# Substitutions in an antibody Fv directed at glycine cleavage system H protein

A loop tryptophan, lying between a lysine and a strand valine, was the most distinctive residue of the site on the target, glycine cleavage system H protein.

Target sequence: MEVKGYTFPDDLYYDKNHFWARVEGDTVVMGTTDLTQKMAGEITFVDVPEEDDEVNQGKPFGSIESGKWVGRVYAVVSGEVIEGNEDLEDEPELINEDCYGKGWICKIKPEELEEELGNLLKGDDYLAWVEEEIAKNEPK

Starting Fv: VH: QVQLVQSGAEVKKPGASVKVSCKASGYTFTRYHIHWVRQAPGQGLEWMGYILIRTGRTKYNEKFKGKATMTSDTSASTAYMELSSLRSDDTAVYYCARSKYADFFLDYWGQGTTVTVSS VL: DIVMTQSPSTLSASVGDRVTITCKASQSFMIEVAWYQQKPGKAPKLLISDVTTLQSGVPSRFSGSGSGTEFTLTISSLQPDDFATYFCQQVGFVPFTFGQGTKLEIK

In silico complex, binder last:
């Protein structure tokens, strides 16, 4: 799926903080989107808890930085962080190179997965939302 | 309770340096950023940068790179900002302020340190 | 740099009035906005974080709103203690720019 030159795989869930979620069995993998990595420029730093325990859907629990951008990492679902991507410690630019694959940020063991997936967007619903957000946030 | 106590006012000549301290108490110092914000007389607020205390990682407003150096001493729960090669237009009140690890809003501020640069 | 343009620059109002201060961002993608109050000779005080989140100890007459590039601070019923200068700040893109300030004068 593409909107205004940005790519959004149609097999992912997305939140309104520009993070994606991939359901892999009873684990959720999350990362940031093509829009974020292009707008931020080269990512220089990612800091999330590797085994620090509880996160809540839509709440910040980490940080992500580029030369100009200093962002917050928001949990896509509530649960326990069970793994952080250690490759990002030395190679945070993997987010720019492959934000949907090698640039994954962390894995969460969800507490209320079925309910909380209902708060996320996917497919054409996400495309409609993100296109509106890009247009709405441009200065007039 | 949470406090940020800054060093006292300074009067300096052009070309000198000044180092402002910001001593934190009442919270876990290493869990926060310390930001520095300046306010020239009669002017608004200008963000200068921050230091993440746990790691020493800094971000600077490009305007102040080479002018300001932000450091910390975790054993003393104190952040520092050094201004070099002072000019008369560096005359301002300099504030330290903290933000939480995963957030960048300045929830507690020091009382400010007045730096006056005059010939 | 993201420019934060506040309006008005000065505002005179009476006790009990509803006042609104506006802050316009030159871009709003991946930023959040905070509001600060500063009284003469004092450090700023955080009022609102994340556009709408009222800080602990801040009177409920203060509220924040906005989306896209336009953000507002509203005081629903102005009190004498509200005489101050108000600043918005964007957080997201370095430098974390403040608006130029709005001086609120109470008559």
């Amino acid at each position: 799926m593409e909107v205004k030159g940005y790519t959004f795989p149609d097999d992912l869930y997305y939140d309104k903080n520009h993070f994606w979620a991939r359901v892999e069995g009873d684990t959720v993998v999350m990362g940031t989107t093509d829009l974020t990595q292009k707008m931020a420029g080269e990512i220089t730093f990612v800091d999330v808890p590797e085994e620090d325990d509880e996160v809540n859907q839509g709440k910040p629990f980490g940080s992500i930085e580029s030369g100009k951008w200093v962002g917050r990492v928001y949990a896509v679902v509530s649960g326990e962080v069970i793994e952080g991507n250690e490759d990002l410690e030395d190679e945070p630019e993997l987010i720019n190179e492959d934000c949907y694959g090698k640039g994954w940020i962390c894995k969460i063991k969800p507490e209320e997965l079925e309910e909380e997936l209902g708060n996320l967007l996917k497919g054409d619903d996400y495309l409609a939302w993100v296109e509106e957000e890009i247009a709405k946030n441009e200065p007039k | 309770q949470v406090q940020l106590v800054q060093s006292g006012a300074e009067v300096k000549k052009p070309g000198a340096s000044v180092k402002v301290s910001c001593k934190a108490s009442g919270y876990t110092f290493t869990r926060y950023h310390i930001h520095w914000v300046r306010q020239a007389p009669g002017q608004g607020l200008e963000w200068m940068g921050y230091i993440l205390i746990r790691t020493g990682r800094t971000k600077y407003n490009e305007k102040f790179k080479g002018k300001a150096t932000m450091t910390s001493d975790t054993s003393a729960s104190t952040a520092y900002m050094e201004l070099s090669s002072l000019r008369s237009d560096d005359t301002a009140v300099y504030y330290c302020a903290r933000s939480k690890y995963a957030d960048f809003f300045l929830d507690y501020w020091g009382q400010g340190t007045t730096v006056t640069v005059s010939s | 740099d993201i420019v934060m343009t506040q309006s008005p620059s000065t505002l005179s109002a009476s006790v009990g009035d509803r006042v609104t201060i506006t802050c316009k961002a030159s871009q709003s993608f991946m930023i959040e906005v905070a509001w600060y109050q500063q009284k003469p000779g004092k450090a700023p005080k955080l009022l609102i974080s994340d556009v709408t989140t009222l800080q602990s100890g801040v009177p409920s007459r203060f509220s924040g709103s906005g989306s896209g590039t336009e953000f507002t601070l509203t005081i629903s019923s102005l009190q004498p203690d509200d005489f101050a200068t108000y600043f918005c700040q964007q957080v997201g893109f370095v430098p974390f720019t403040f608006g130029q300030g709005t001086k609120l004068e109470i008559k």

All structures and effects described here were predicted computationally, and none was measured. Numbering is sequential along each chain and follows no antibody scheme. Binder residues are marked heavy or light, and unmarked residues belong to the target.

## Trial 1: light M30->F

Light M30, in CDR-L1, rested against target W69. Its substitution was predicted to be neutral, and the starting design remained the running best. Phenylalanine reached M39 as well as W69, so a little more nonpolar contact was apparently not enough.

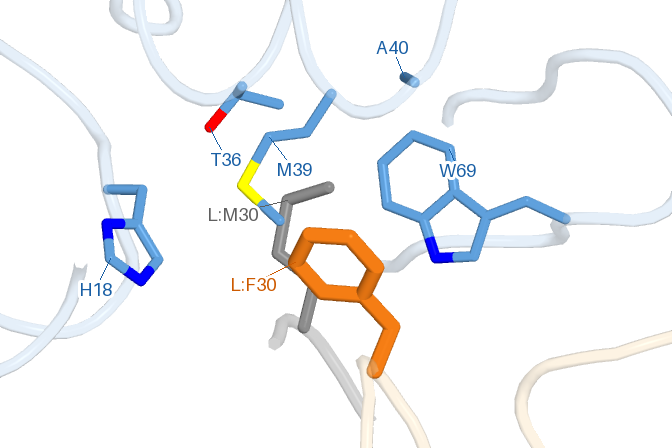
Light M30->F, with the old side chain gray, the new one orange, and target H18, T36, M39 and W69 blue. These views use one predicted model apiece and draw its polar contacts as dashes; only those that persist from model to model count as bonds in the text.

## Trial 2: light S28->Q

In the same loop, light S28 grazed N137. Computed binding hardly moved, and serine stayed. The longer glutamine only skimmed K136 and N137, suggesting a peripheral position.

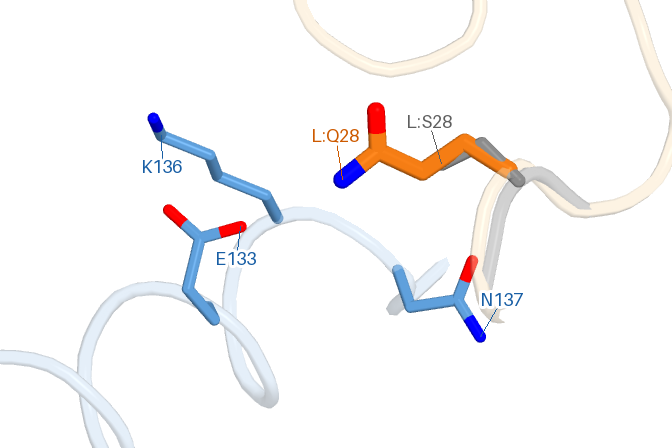
Light S28->Q with target E133, K136 and N137.

## Trial 3: heavy R57->H

Heavy R57, in CDR-H2, lay against F45 and formed a salt bridge with E65. Histidine came out ahead in the prediction and entered the running best. It kept the F45 contact, leaned on E65 and hydrogen-bonded to it. Heavy L52 also gained contact with D47, heavy F104 with S63, and heavy R54 paired with E50. A compact polar ring may have suited these strands better than a long charged side chain.

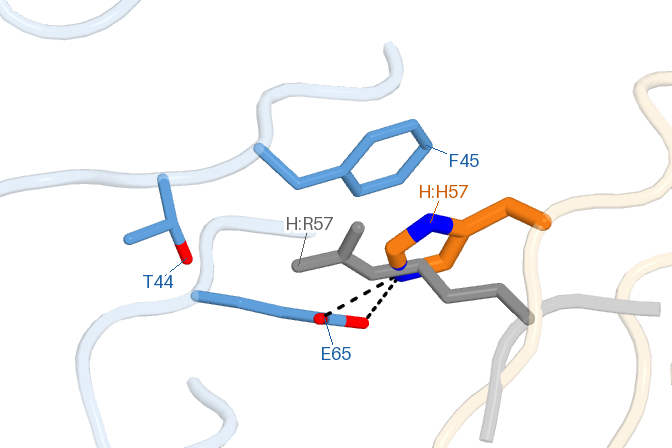
Heavy R57->H with target T44, F45 and E65.

## Trial 4: light E32->S

Light E32, in CDR-L1, formed a salt bridge with R72. The calculation was indifferent to the substitution, which was not kept. Serine scarcely reached R72, so the bridge seemed dispensable, perhaps because light D50 could also pair with that arginine.

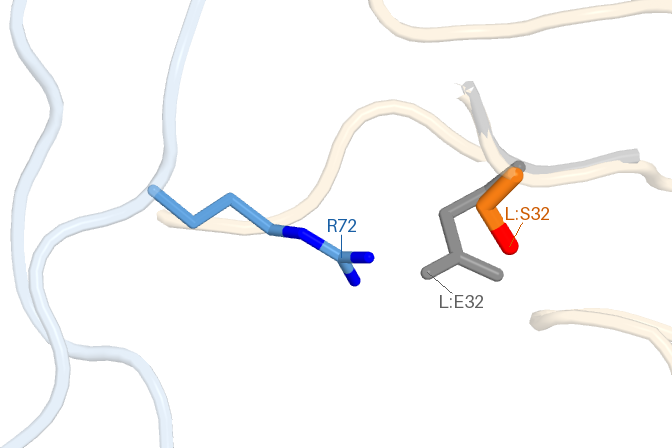
Light E32->S with target R72.

## Trial 5: heavy A102->N and light M30->Y

Heavy A102, in CDR-H3, touched P60, F61 and G62, while light M30 met W69. Computed binding went up, and both substitutions were carried forward.

Asparagine stayed against P60 and F61 and hydrogen-bonded to the P60 backbone. Tyrosine settled among H18, L35, T36, M39 and W69, with hydrogen bonds to the side chain and backbone of T36 and between its own backbone and W69. Salt bridges from heavy D103 to R72 and light D1 to K68 were lost. Since phenylalanine had been neutral at light position 30, the hydroxyl plausibly anchored the ring, although the asparagine's share of the gain could not be separated.

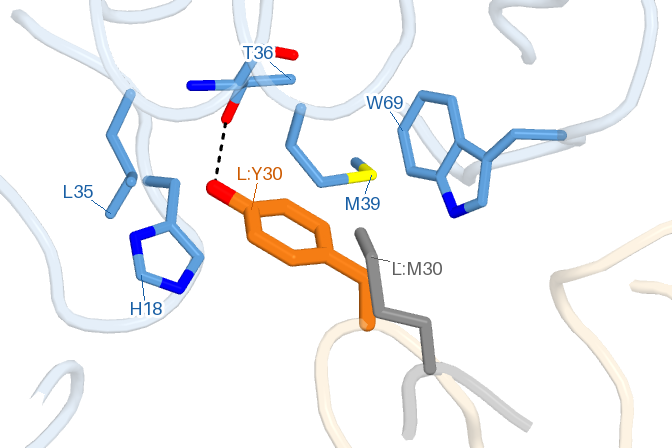
Light M30->Y with target H18, L35, T36, M39 and W69.

## Trial 6: heavy K59->N and light G92->V

Heavy K59, in CDR-H2, formed a salt bridge with E65, hydrogen-bonded to the S66 backbone and touched V70. Light G92, in CDR-L3, was hydrogen-bonded to V70, backbone to backbone. The pair came out level in the prediction and was set aside. Asparagine hydrogen-bonded to E65 and valine preserved the backbone bond, which may have sufficed even as heavy F104 and heavy F105 lost contact with R72.

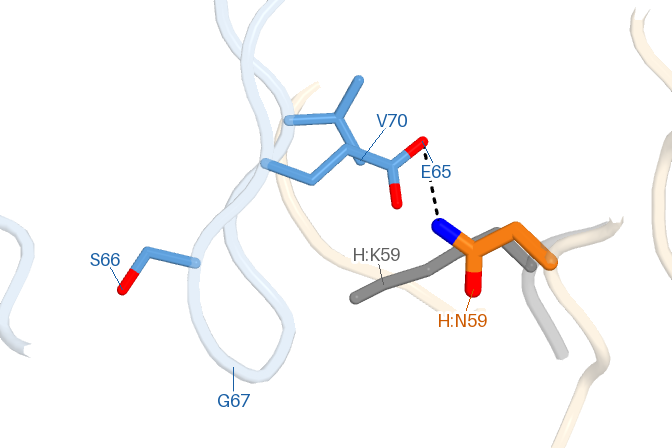
Heavy K59->N with target E65, S66, G67 and V70.

## Trial 7: heavy R54->K and light F93->D

Heavy R54, in CDR-H2, formed a salt bridge with D47, and light F93, in CDR-L3, lay against M39 and W69. The calculation strongly disfavored this variant, and it was dropped. Lysine preserved the D47 bridge. Aspartate paired with K68 but gave up the nonpolar contacts, and light Y30 lost its M39 contact and its hydrogen bond to W69. Disruption of this hydrophobic cluster was the likelier cause, though neither substitution was tested alone.

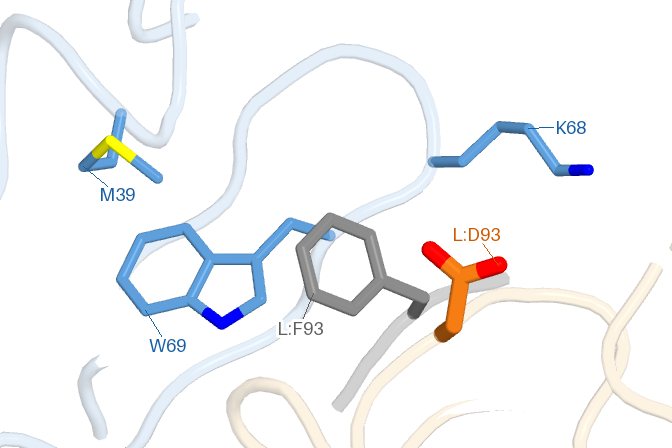
Light F93->D with target M39, K68 and W69.

## Trial 8: light Y30->M and light F93->Y

Light Y30 occupied the patch formed by H18, L35, T36, M39 and W69, sharing M39 and W69 with light F93. The variant came out behind in the prediction, leaving the running best in place. Methionine touched only W69, and the new tyrosine met K68 and W69. The loss of the T36 hydrogen bonds, and of M39 contact at both positions, offered a plausible explanation.

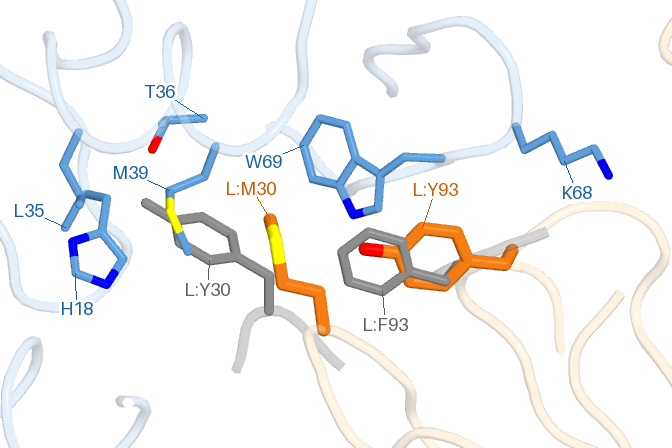
Light Y30->M and light F93->Y with target H18, L35, T36, M39, K68 and W69.

## Trial 9: heavy L52->V and light Y30->G

Heavy L52, in CDR-H2, rested on D47, while light Y30 spanned H18, W69 and the helix bearing T36. Computed binding went down sharply, and neither substitution was retained. Valine only brushed D47, and glycine made little contact even with W69. Removing the tyrosine ring probably accounted for much of the loss, but the shorter heavy-chain residue may have contributed.

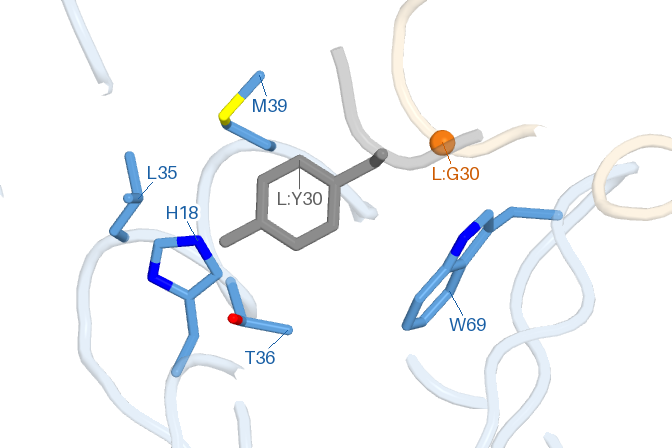
Light Y30->G with target H18, L35, T36, M39 and W69.

## Trial 10: heavy D103->K

Heavy D103, in CDR-H3, made only marginal contact with R72. The charge reversal was predicted to be highly deleterious and was discarded. Lysine lay against P60, and heavy F105 lost contact with R72. A positive charge near that arginine was probably unfavorable, since electrostatic effects extend beyond direct contact.

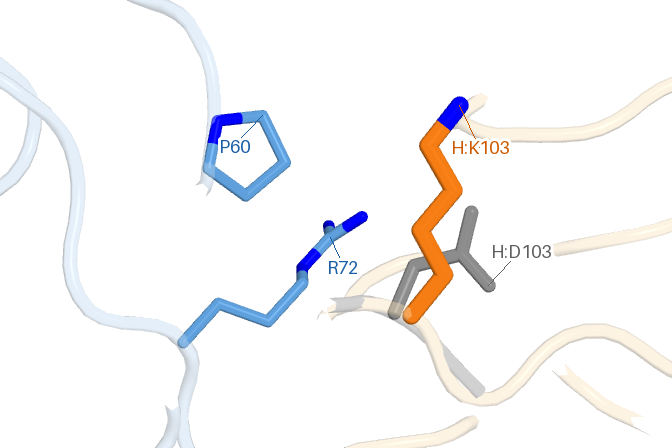
Heavy D103->K with target P60 and R72.

## Trial 11: heavy Y101->G

Heavy Y101, also in CDR-H3, sat against P49 and F61. Glycine fell far behind the running best in the prediction, so tyrosine stayed. Only a glancing contact with S63 was left at this position, and light Y30 lost its backbone hydrogen bond to W69. The substitution removed aromatic packing and may also have loosened the loop.

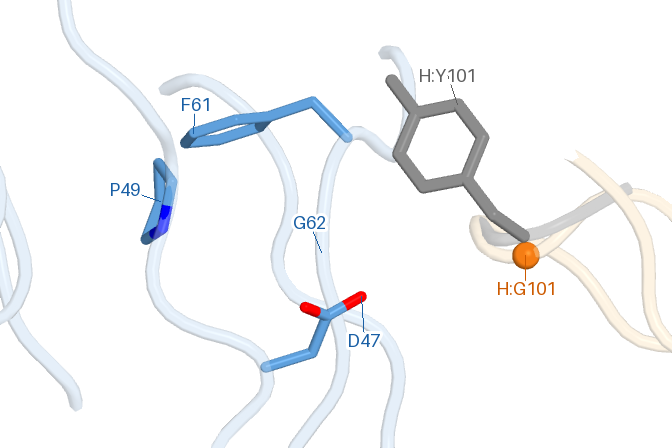
Heavy Y101->G with target D47, P49, F61 and G62.

## Trial 12: light G92->P

Light G92 shared a backbone hydrogen bond with V70. Proline was disfavored by the calculation and was not adopted. It kept that bond and added contact with W69, but light Y30 lost packing and a hydrogen bond at T36, and heavy F105 left R72. Because valine had been tolerated in trial 6, proline's rigid backbone was a likelier cause than its size.

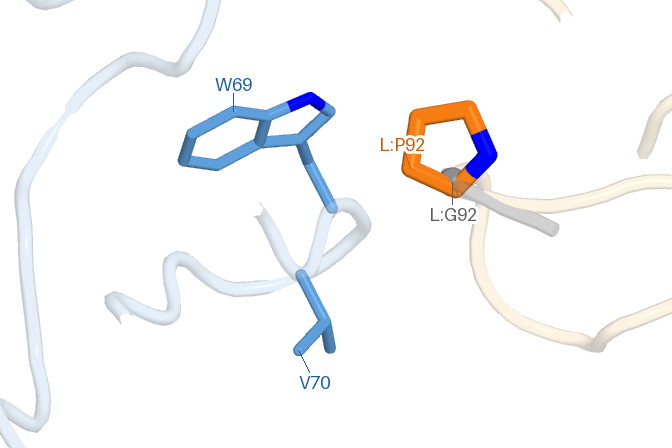
Light G92->P with target W69 and V70.

## Trial 13: heavy T55->I and light F93->W

Heavy T55, in CDR-H2, just reached D47, and light F93 contacted M39 and W69. Together the substitutions were predicted to be beneficial, and the variant became the running best. Isoleucine met F45, while tryptophan added K68 without releasing M39 or W69, unlike aspartate or tyrosine. Light V94 also gained contact with W69. Broader nonpolar packing at either site, or both, could explain the gain.

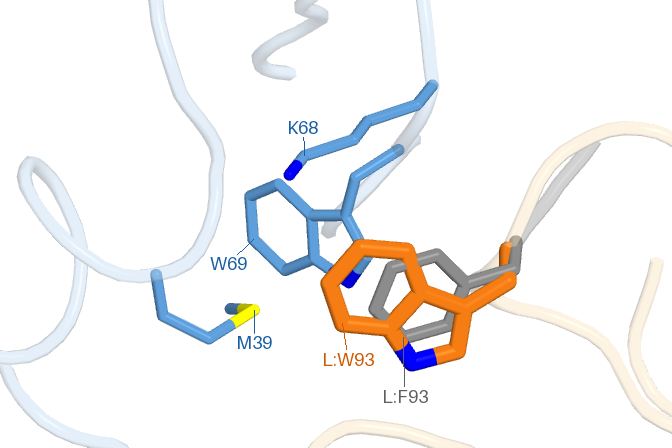
Light F93->W with target M39, K68 and W69.

## Trial 14: heavy I55->V and light V94->Y

Heavy I55 touched F45. Light V94, in CDR-L3, lay against K68 and W69 and shared a backbone hydrogen bond with K68. Computed binding went down, and the running best stood. All these contacts persisted, and tyrosine gained V70 as heavy K59 lost it. The contacts did not clearly explain the decline.

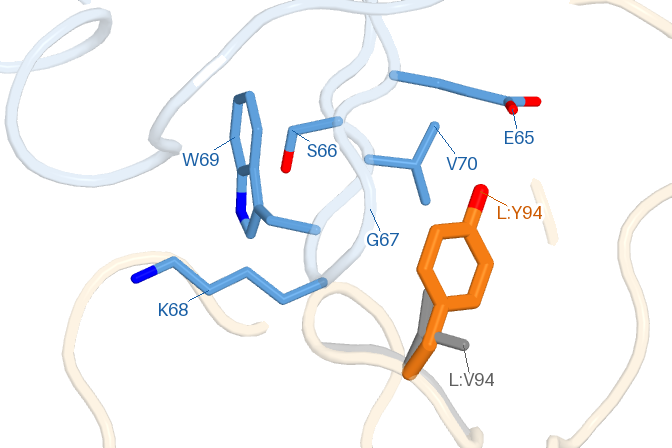
Light V94->Y with target E65, K68, W69 and V70.

## The resulting design and the target's preferences

The overall best was the trial 13 variant, combining heavy T55->I, R57->H and A102->N with light M30->Y and F93->W. It came out far ahead of the start in the prediction, with a confidently modelled interface.

Final Fv: VH: QVQLVQSGAEVKKPGASVKVSCKASGYTFTRYHIHWVRQAPGQGLEWMGYILIRIGHTKYNEKFKGKATMTSDTSASTAYMELSSLRSDDTAVYYCARSKYNDFFLDYWGQGTTVTVSS VL: DIVMTQSPSTLSASVGDRVTITCKASQSFYIEVAWYQQKPGKAPKLLISDVTTLQSGVPSRFSGSGSGTEFTLTISSLQPDDFATYFCQQVGWVPFTFGQGTKLEIK

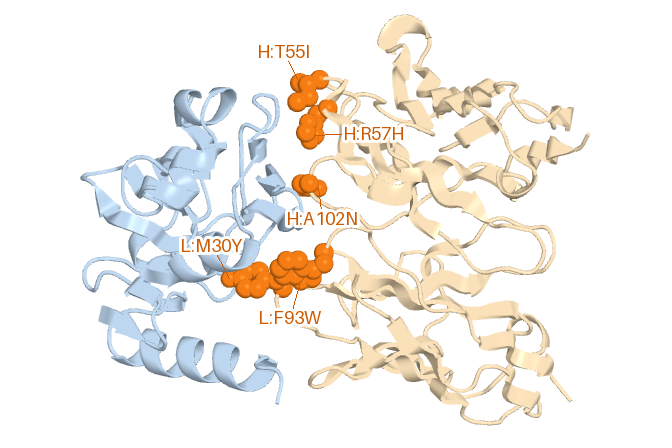
The whole final complex, with the target pale blue, the binder pale orange and side chains differing from the start as orange spheres.

The predictions favored large aromatic residues around target M39 and W69: tyrosine at light 30, hydrogen-bonded to H18 and T36, and tryptophan at light 93, although each arrived with a second substitution. Light 92 and 94 held V70 and K68 through backbone hydrogen bonds. In the heavy chain, the favored design placed histidine at 57 against F45 and E65, isoleucine at 55 against F45, tyrosine at 101 against F61, asparagine at 102 by the P60 backbone, and aspartate at 103 near R72.

The calculation disfavored glycine at heavy 101, lysine at heavy 103 and proline at light 92. It also disfavored paired changes that removed the light 30 ring, put aspartate at light 93 or put tyrosine at light 94. Salt bridges from light 32, heavy 57 and heavy 59 appeared replaceable, so predicted binding seemed to depend more on close packing supported by hydrogen bonds than on those charge pairs.